# Nanobody design against a bacterial PIN domain-containing protein

The target is a PIN domain-containing protein from bacteria.

Target sequence: MSRHALVLDANILVRAVLGQRVFKLLDAHYRTTAFFAPDDAFADAAKYLPALFARRGLDWAAGANVLARLPALIQCVEESVYGEFEIQARQRIRDVRDWPVLASALALDCPVWTEDQDFFGSGVATWTTSTVTMYLTDTAK

Starting nanobody, numbered sequentially rather than by an antibody scheme: QVQLVESGGALVQPGGSLRLSCAASGFAVRDFSSRWYRQAPGKEREWVAGMGINSDITSYEDSVKGRFTISRDDARNTVYLQMNSLKPEDTAVYYCNVIGSKSYWGQGTQVTVSS

Structure prediction before any mutation:
Amino acid sequence: MSRHALVLDANILVRAVLGQRVFKLLDAHYRTTAFFAPDDAFADAAKYLPALFARRGLDWAAGANVLARLPALIQCVEESVYGEFEIQARQRIRDVRDWPVLASALALDCPVWTEDQDFFGSGVATWTTSTVTMYLTDTAK
Amino acid sequence: QVQLVESGGALVQPGGSLRLSCAASGFAVRDFSSRWYRQAPGKEREWVAGMGINSDITSYEDSVKGRFTISRDDARNTVYLQMNSLKPEDTAVYYCNVIGSKSYWGQGTQVTVSS
Repeated sequence: MSRHALVLDANILVRAVLGQRVFKLLDAHYRTTAFFAPDDAFADAAKYLPALFARRGLDWAAGANVLARLPALIQCVEESVYGEFEIQARQRIRDVRDWPVLASALALDCPVWTEDQDFFGSGVATWTTSTVTMYLTDTAK
Repeated sequence: QVQLVESGGALVQPGGSLRLSCAASGFAVRDFSSRWYRQAPGKEREWVAGMGINSDITSYEDSVKGRFTISRDDARNTVYLQMNSLKPEDTAVYYCNVIGSKSYWGQGTQVTVSS
């Protein structure tokens, strides 16, 4: 049976730390779907999460523990892999900060899991959290 | 301890068939997209075939389409290139490349198609 693959953006990583739904989907499916995120997305999540936790009155020590567990579920894509797709990715996406995610999806030839409409029209399939279960539970032909 | 090793290259007559193998150790090929490249003497290396992490997603260079088939055996941790109806212009060193969290290359295996 063929294995699915899916690249996550930084917002999905943030949601995995802040809430339960994304984390539960990752934990339930990481054996049958290869989850990826560029190193840039992990760095972004780590940069923005402490302020988000502070603003919501949440315990950052607990959040940091969840963030530290994500690499067991999501494989980090090195810049040396997605970097060769930088020019192609930048040409296809309006928000230049998202190019590492699109470049990773181009390198791995797989869809993106994102809530961001900037990926629309990029030539790569996208799934939102509300729709991604259809992809995750679909047996690859 | 990561390794990617091609084998199966040989001298074969036109019209013949070969199967190239690309055996991986130190990582699982099911987490990587796979590609075959080839390089003839005095020429630049060219892409031949590719397969996504989803092995149903395959693509081929026009000159090999219908003759070559890329496949993957996750239990043996090996990528294959089945080459049929071989022509002298298929003569080259064939390289395996896998891409996932990292990129790995094999050393190459020589295929020679000659009478």

All structures and all gains or losses in binding are computed predictions, unconfirmed by experiment.

## Design 1: I57R

The binder's I57, in CDR2, only grazes target D109. Changing it to arginine is predicted to improve binding. R57 forms a salt bridge with D109, so the gain probably comes from giving that carboxylate a positive partner. This design becomes the running best.

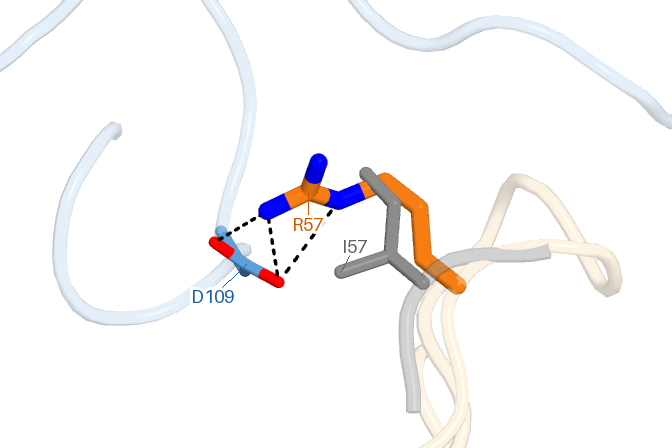
I57R beside target D109, with the old side chain in gray, the new one in orange and target residues in blue. Here and below, any dashes link polar atoms that lie close in one sampled model; the text goes by what most predictions agree on, which may be fewer bonds.

## Design 2: R30W and N54W

In CDR1, R30 lies against target R3 despite their like charges and makes a backbone hydrogen bond to it. In CDR2, N54 hydrogen-bonds to target S2 and pairs backbones with R3. Tryptophan at both positions is predicted to be severely damaging. No reliable binding pose emerges. Two large rings may crowd the target's N-terminal loop, but their effects cannot be separated.

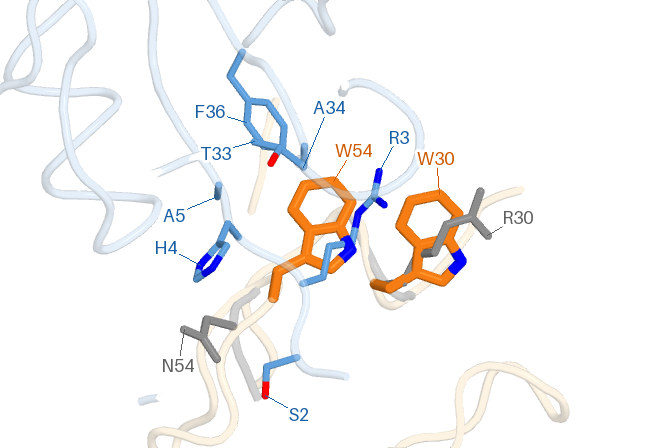
R30W and N54W laid onto the earlier pose, near target S2, R3, H4 and F36.

## Design 3: S101T

S101, in CDR3, shares a backbone-to-backbone hydrogen bond with target E78. Threonine here is predicted to impair binding. T101 keeps that bond and adds packing against target Q75 and C76, so the contacts do not explain the loss. Its branched side chain may fit awkwardly beside this strand.

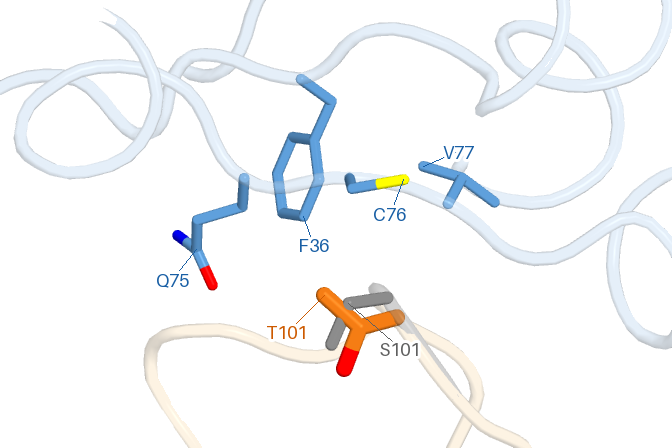
S101T with target F36, Q75, C76 and V77.

## Design 4: S33M and R57N

S33, in CDR1, brushes target A107, while R57 holds the salt bridge to target D109. Methionine and asparagine in their places are together predicted to be advantageous. M33 rests against target L108, and N57 has no lasting contact. The new hydrophobic contact plausibly outweighs the lost salt bridge, although neither change is tested alone. Both are carried into the running best.

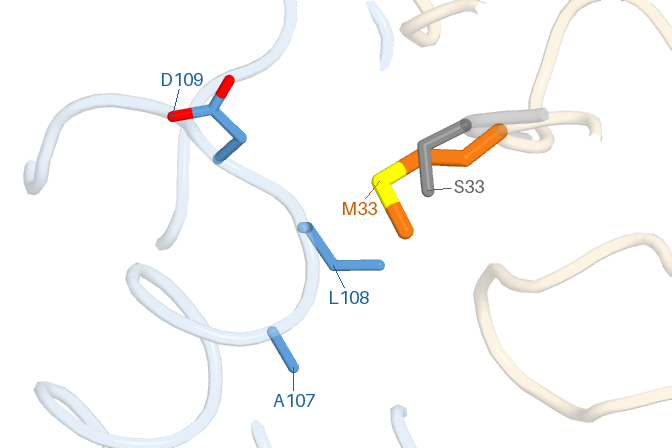
S33M with target A107, L108 and D109.

## Design 5: R30E and G100I

This design reverses the charge of R30, next to target R3, and enlarges G100, a CDR3 residue in light contact with target F36, V77, V81 and L108. The pair is predicted to impair binding greatly, and the complex cannot be modelled with confidence. Glutamate might be expected to suit R3, but isoleucine may lack room where glycine sat, or the packing of R30 may matter more than its charge.

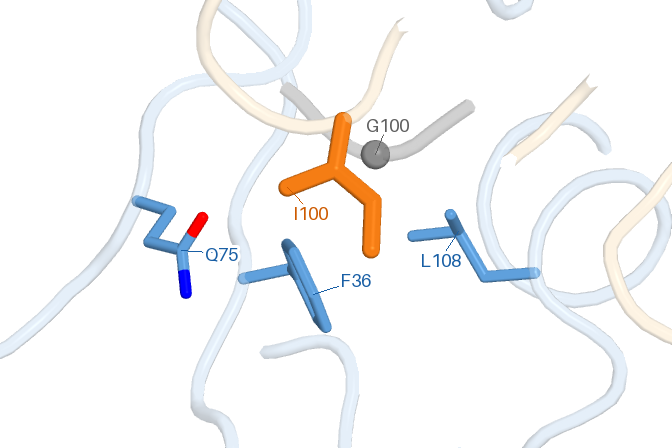
G100I with target F36, Q75 and L108.

## Design 6: R30K and M33F

Both changes fall in CDR1, where R30 meets target R3 and M33 meets target L108. They are predicted to be highly damaging. The binder has no dependable pose, even though one position stays positive and the other hydrophobic. Side-chain shape may therefore matter at one or both.

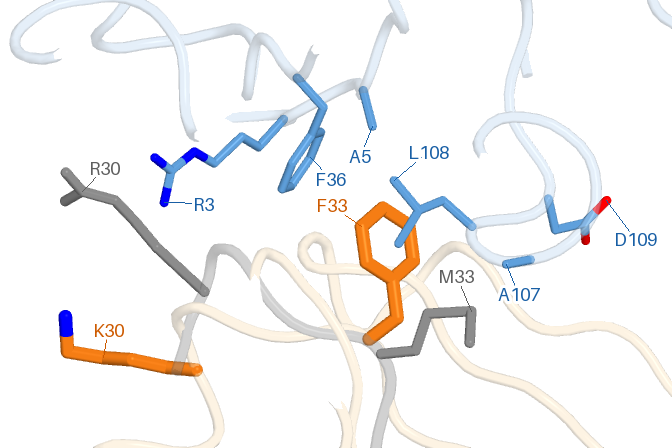
R30K and M33F near target R3, F36, A107 and L108.

## Design 7: R30S and N54S

Serine replaces R30 and N54, which both make backbone hydrogen bonds with target R3. This is predicted to impair binding severely, and no convincing pose is found. Serine can still form backbone bonds, so the cause may be lost side-chain packing or altered loop shape.

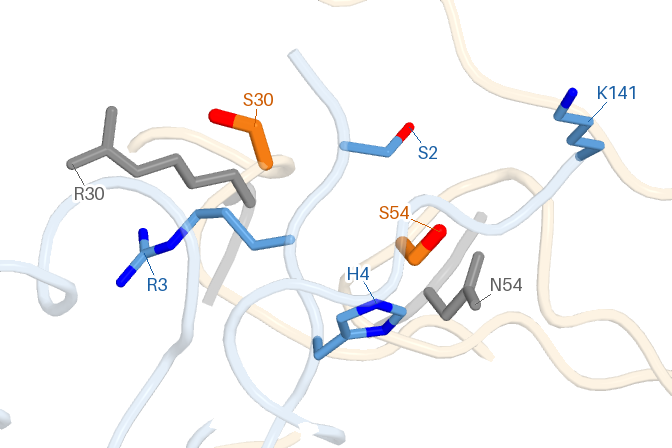
R30S and N54S with target S2, R3, H4 and K141.

## Design 8: S101T

S101, still paired with the backbone of target E78, is changed to threonine in a binder that now carries M33 and N57. The change is again predicted to be damaging. T101 retains the bond and touches target F36, Q75 and C76. The same result in two backgrounds suggests that the extra methyl group has a cost that its added contacts do not repay.

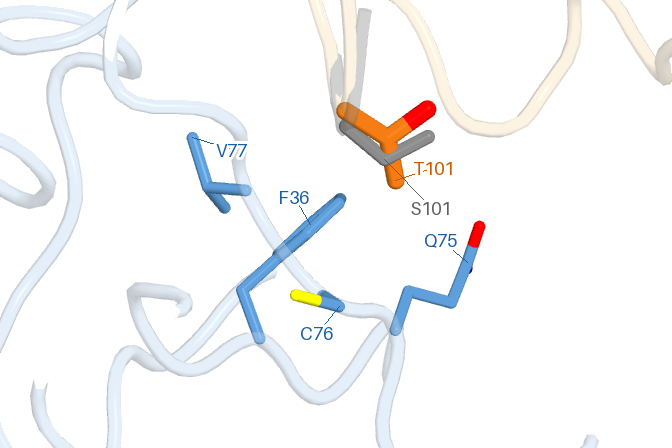
S101T beside target F36, Q75, C76 and V77.

## Design 9: I53N and N54R

In CDR2, I53 nestles against target R3, A5 and F36, while N54 bonds to the backbone of R3. Changing them to asparagine and arginine is predicted to be very damaging. The binder's placement becomes uncertain. A polar residue probably suits the A5 and F36 patch poorly, and R54 may repel target R3. Either could be responsible.

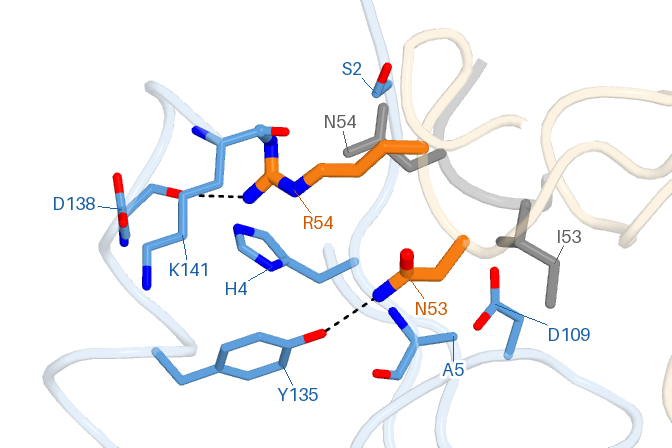
I53N and N54R near target S2, H4, A5 and D109.

## Design 10: I53T and S101N

Threonine replaces I53 at the patch formed by target R3, A5 and F36, and asparagine replaces S101 opposite target E78. The combination is predicted to impair binding sharply, with no trustworthy pose. Less hydrophobic surface at position 53 and more bulk at 101 are both plausible causes.

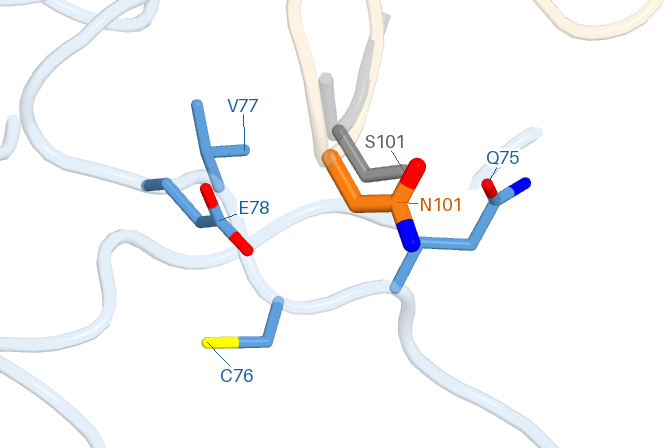
S101N with target Q75, C76, V77 and E78.

## Design 11: S55L and K102N

S55, in CDR2, has no stable target contact, whereas K102, in CDR3, lies along target E78 and forms a salt bridge with it. Changing them to leucine and asparagine is predicted to be damaging. L55 reaches target M1, N102 still touches E78, and the binder's N57 gains a hydrogen bond to target D109. The salt bridge is gone, and a small polar residue may offer little in exchange, though S55L could also contribute.

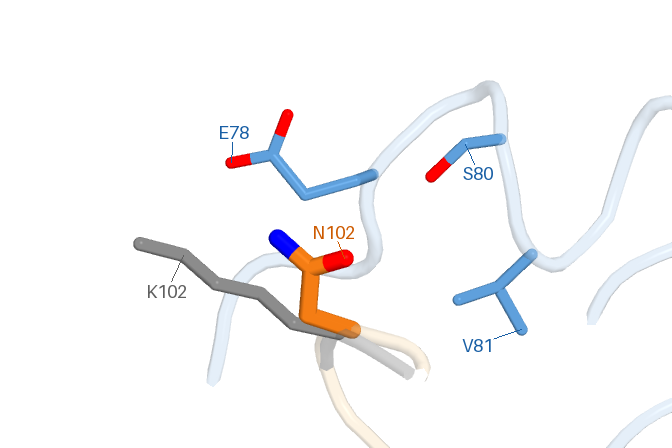
K102N with target E78, S80 and V81.

## Design 12: D31S

D31, in CDR1, forms a salt bridge with target R3 and both touches and hydrogen-bonds to target Q75. Serine here is predicted to impair binding greatly. S31 makes only a hydrogen bond to R3. Because this is a single change, it points to the carboxylate's link between R3 and Q75 as an important anchor.

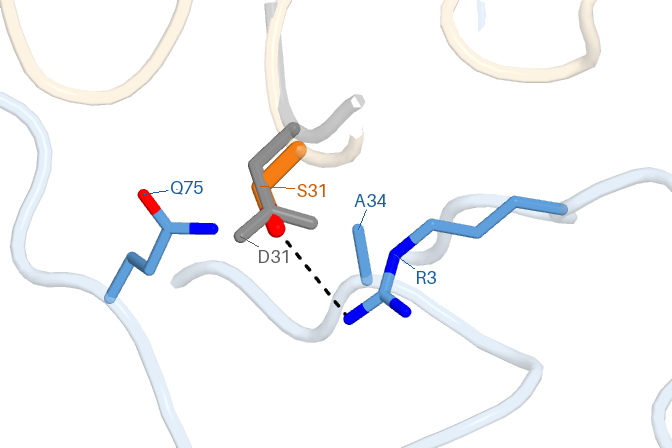
D31S with target R3, A34 and Q75.

## Design 13: R30S and M33S

R30 and M33, which lean on target R3 and L108 respectively, both become serine. The pair is predicted to be strongly damaging. S30 only skims R3, and S33 returns to a faint contact with target A107. The short side chains probably give up useful packing, though each one's share of the loss is unknown.

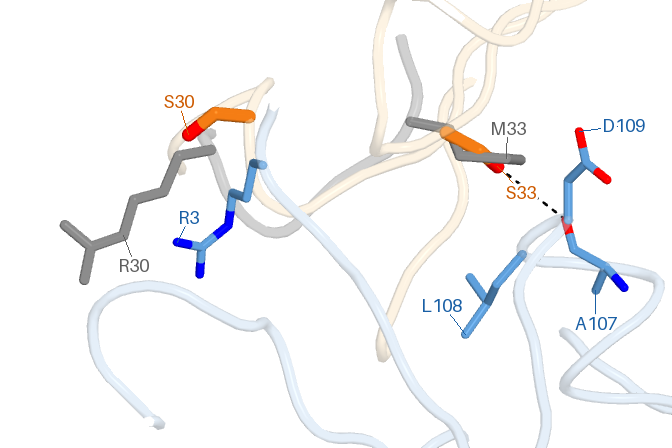
R30S and M33S with target R3, A107, L108 and D109.

## Design 14: T58I

T58, in CDR2, makes no persistent contact with the target. Isoleucine in its place is predicted to impair binding severely. I58 makes none either, but the binder's I53 loses its packing against target R3. An indirect shift of CDR2 is possible, although the contacts hardly explain so large an effect.

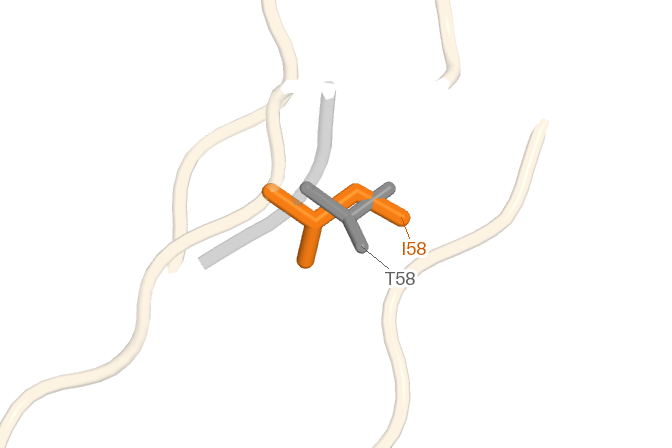
T58I, with no target residue close enough to be drawn.

## Design 15: D56H and K102F

D56, in CDR2, hydrogen-bonds to target S2, and K102 has its packing and salt bridge with target E78. Histidine and phenylalanine at these positions are predicted to be advantageous. H56 only brushes S2, while F102 lies against E78 with no salt bridge. The ring may cover this surface better than lysine or asparagine, but no new contact accounts for the gain, and neither change is isolated. Both enter the running best.

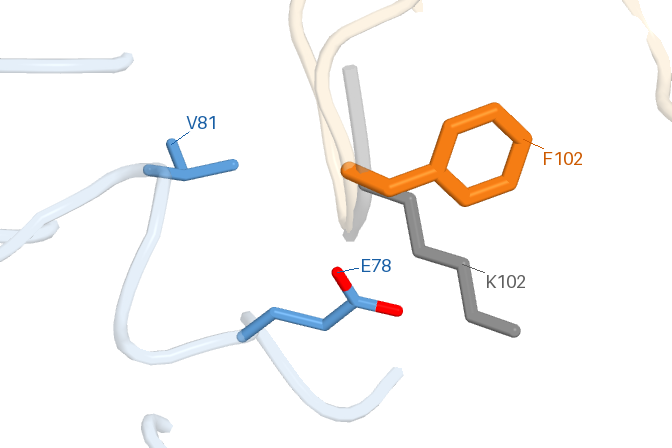
K102F with target E78 and V81.

## Design 16: M33F

M33, which sits against target L108, becomes phenylalanine with no accompanying change. This is predicted to be severely damaging, and no reliable pose remains. The site seems to accept a flexible hydrophobic chain but not a broad, rigid ring. M33F may thus be enough to explain design 6, leaving the effect of R30K unknown.

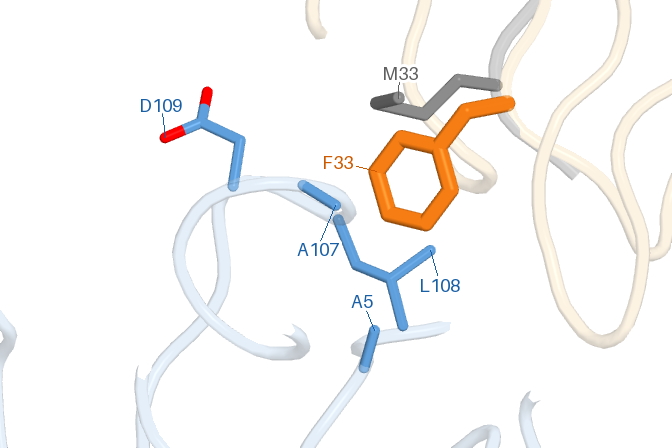
M33F with target A5, A107, L108 and D109.

## Design 17: D31W and S101W

Tryptophan replaces both D31, the partner of target R3 and Q75, and S101, the backbone partner of target E78. The changes are predicted to impair binding heavily. The binder cannot be placed with confidence. Loss of the carboxylate and crowding at position 101 would both agree with the earlier single changes.

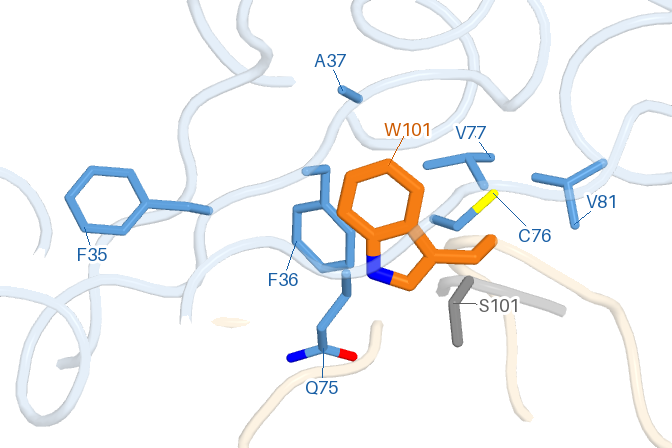
S101W laid onto the earlier pose, near target F36, Q75, C76, V77 and V81.

## The best design

Design 15 is the best overall and is predicted to bind far better than the starting nanobody. It carries S33M, D56H, I57N (by way of R57) and K102F, and its interface is modelled with confidence.

Final sequence: QVQLVESGGALVQPGGSLRLSCAASGFAVRDFMSRWYRQAPGKEREWVAGMGINSHNTSYEDSVKGRFTISRDDARNTVYLQMNSLKPEDTAVYYCNVIGSFSYWGQGTQVTVSS

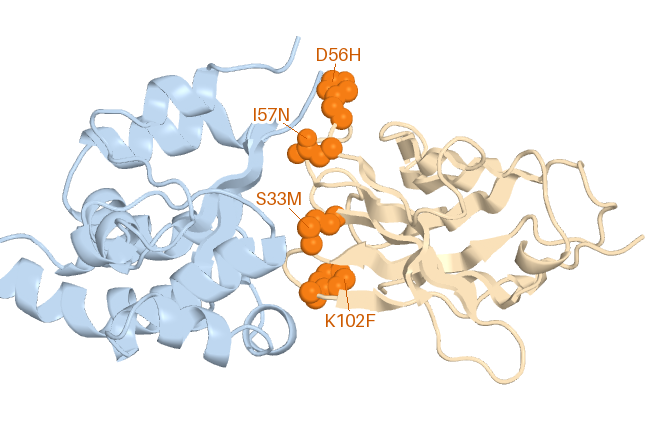
The whole final complex, with the target in pale blue, the binder in pale orange and the side chains that differ from the start as orange spheres.

## What this target wants from a binder

The predictions favor a binder that spans the target's N-terminal loop at R3, the hydrophobic residues A5, F36 and L108, and the stretch from Q75 to E78.

Single changes support three preferences in the binder: aspartate at 31 to link target R3 and Q75, flexible methionine rather than phenylalanine at 33 against target L108, and a small serine at 101, where the backbone pairs with target E78. They also favor keeping T58, despite its lack of steady target contact.

Paired changes give weaker support for keeping the long R30 against target R3, the hydrophobic I53 on target A5 and F36, and N54 along the backbone of R3. Phenylalanine at 102 is favored together with histidine at 56. Arginine at 57 is predicted to improve on isoleucine, yet the best design has a salt bridge to neither target D109 nor E78.

The predictions argue against removing the charge at 31, placing an aromatic ring at 33 and adding bulk at 101. Less certainly, they also disfavor polar residues at 53 and bulky replacements at 30, 54 and 100.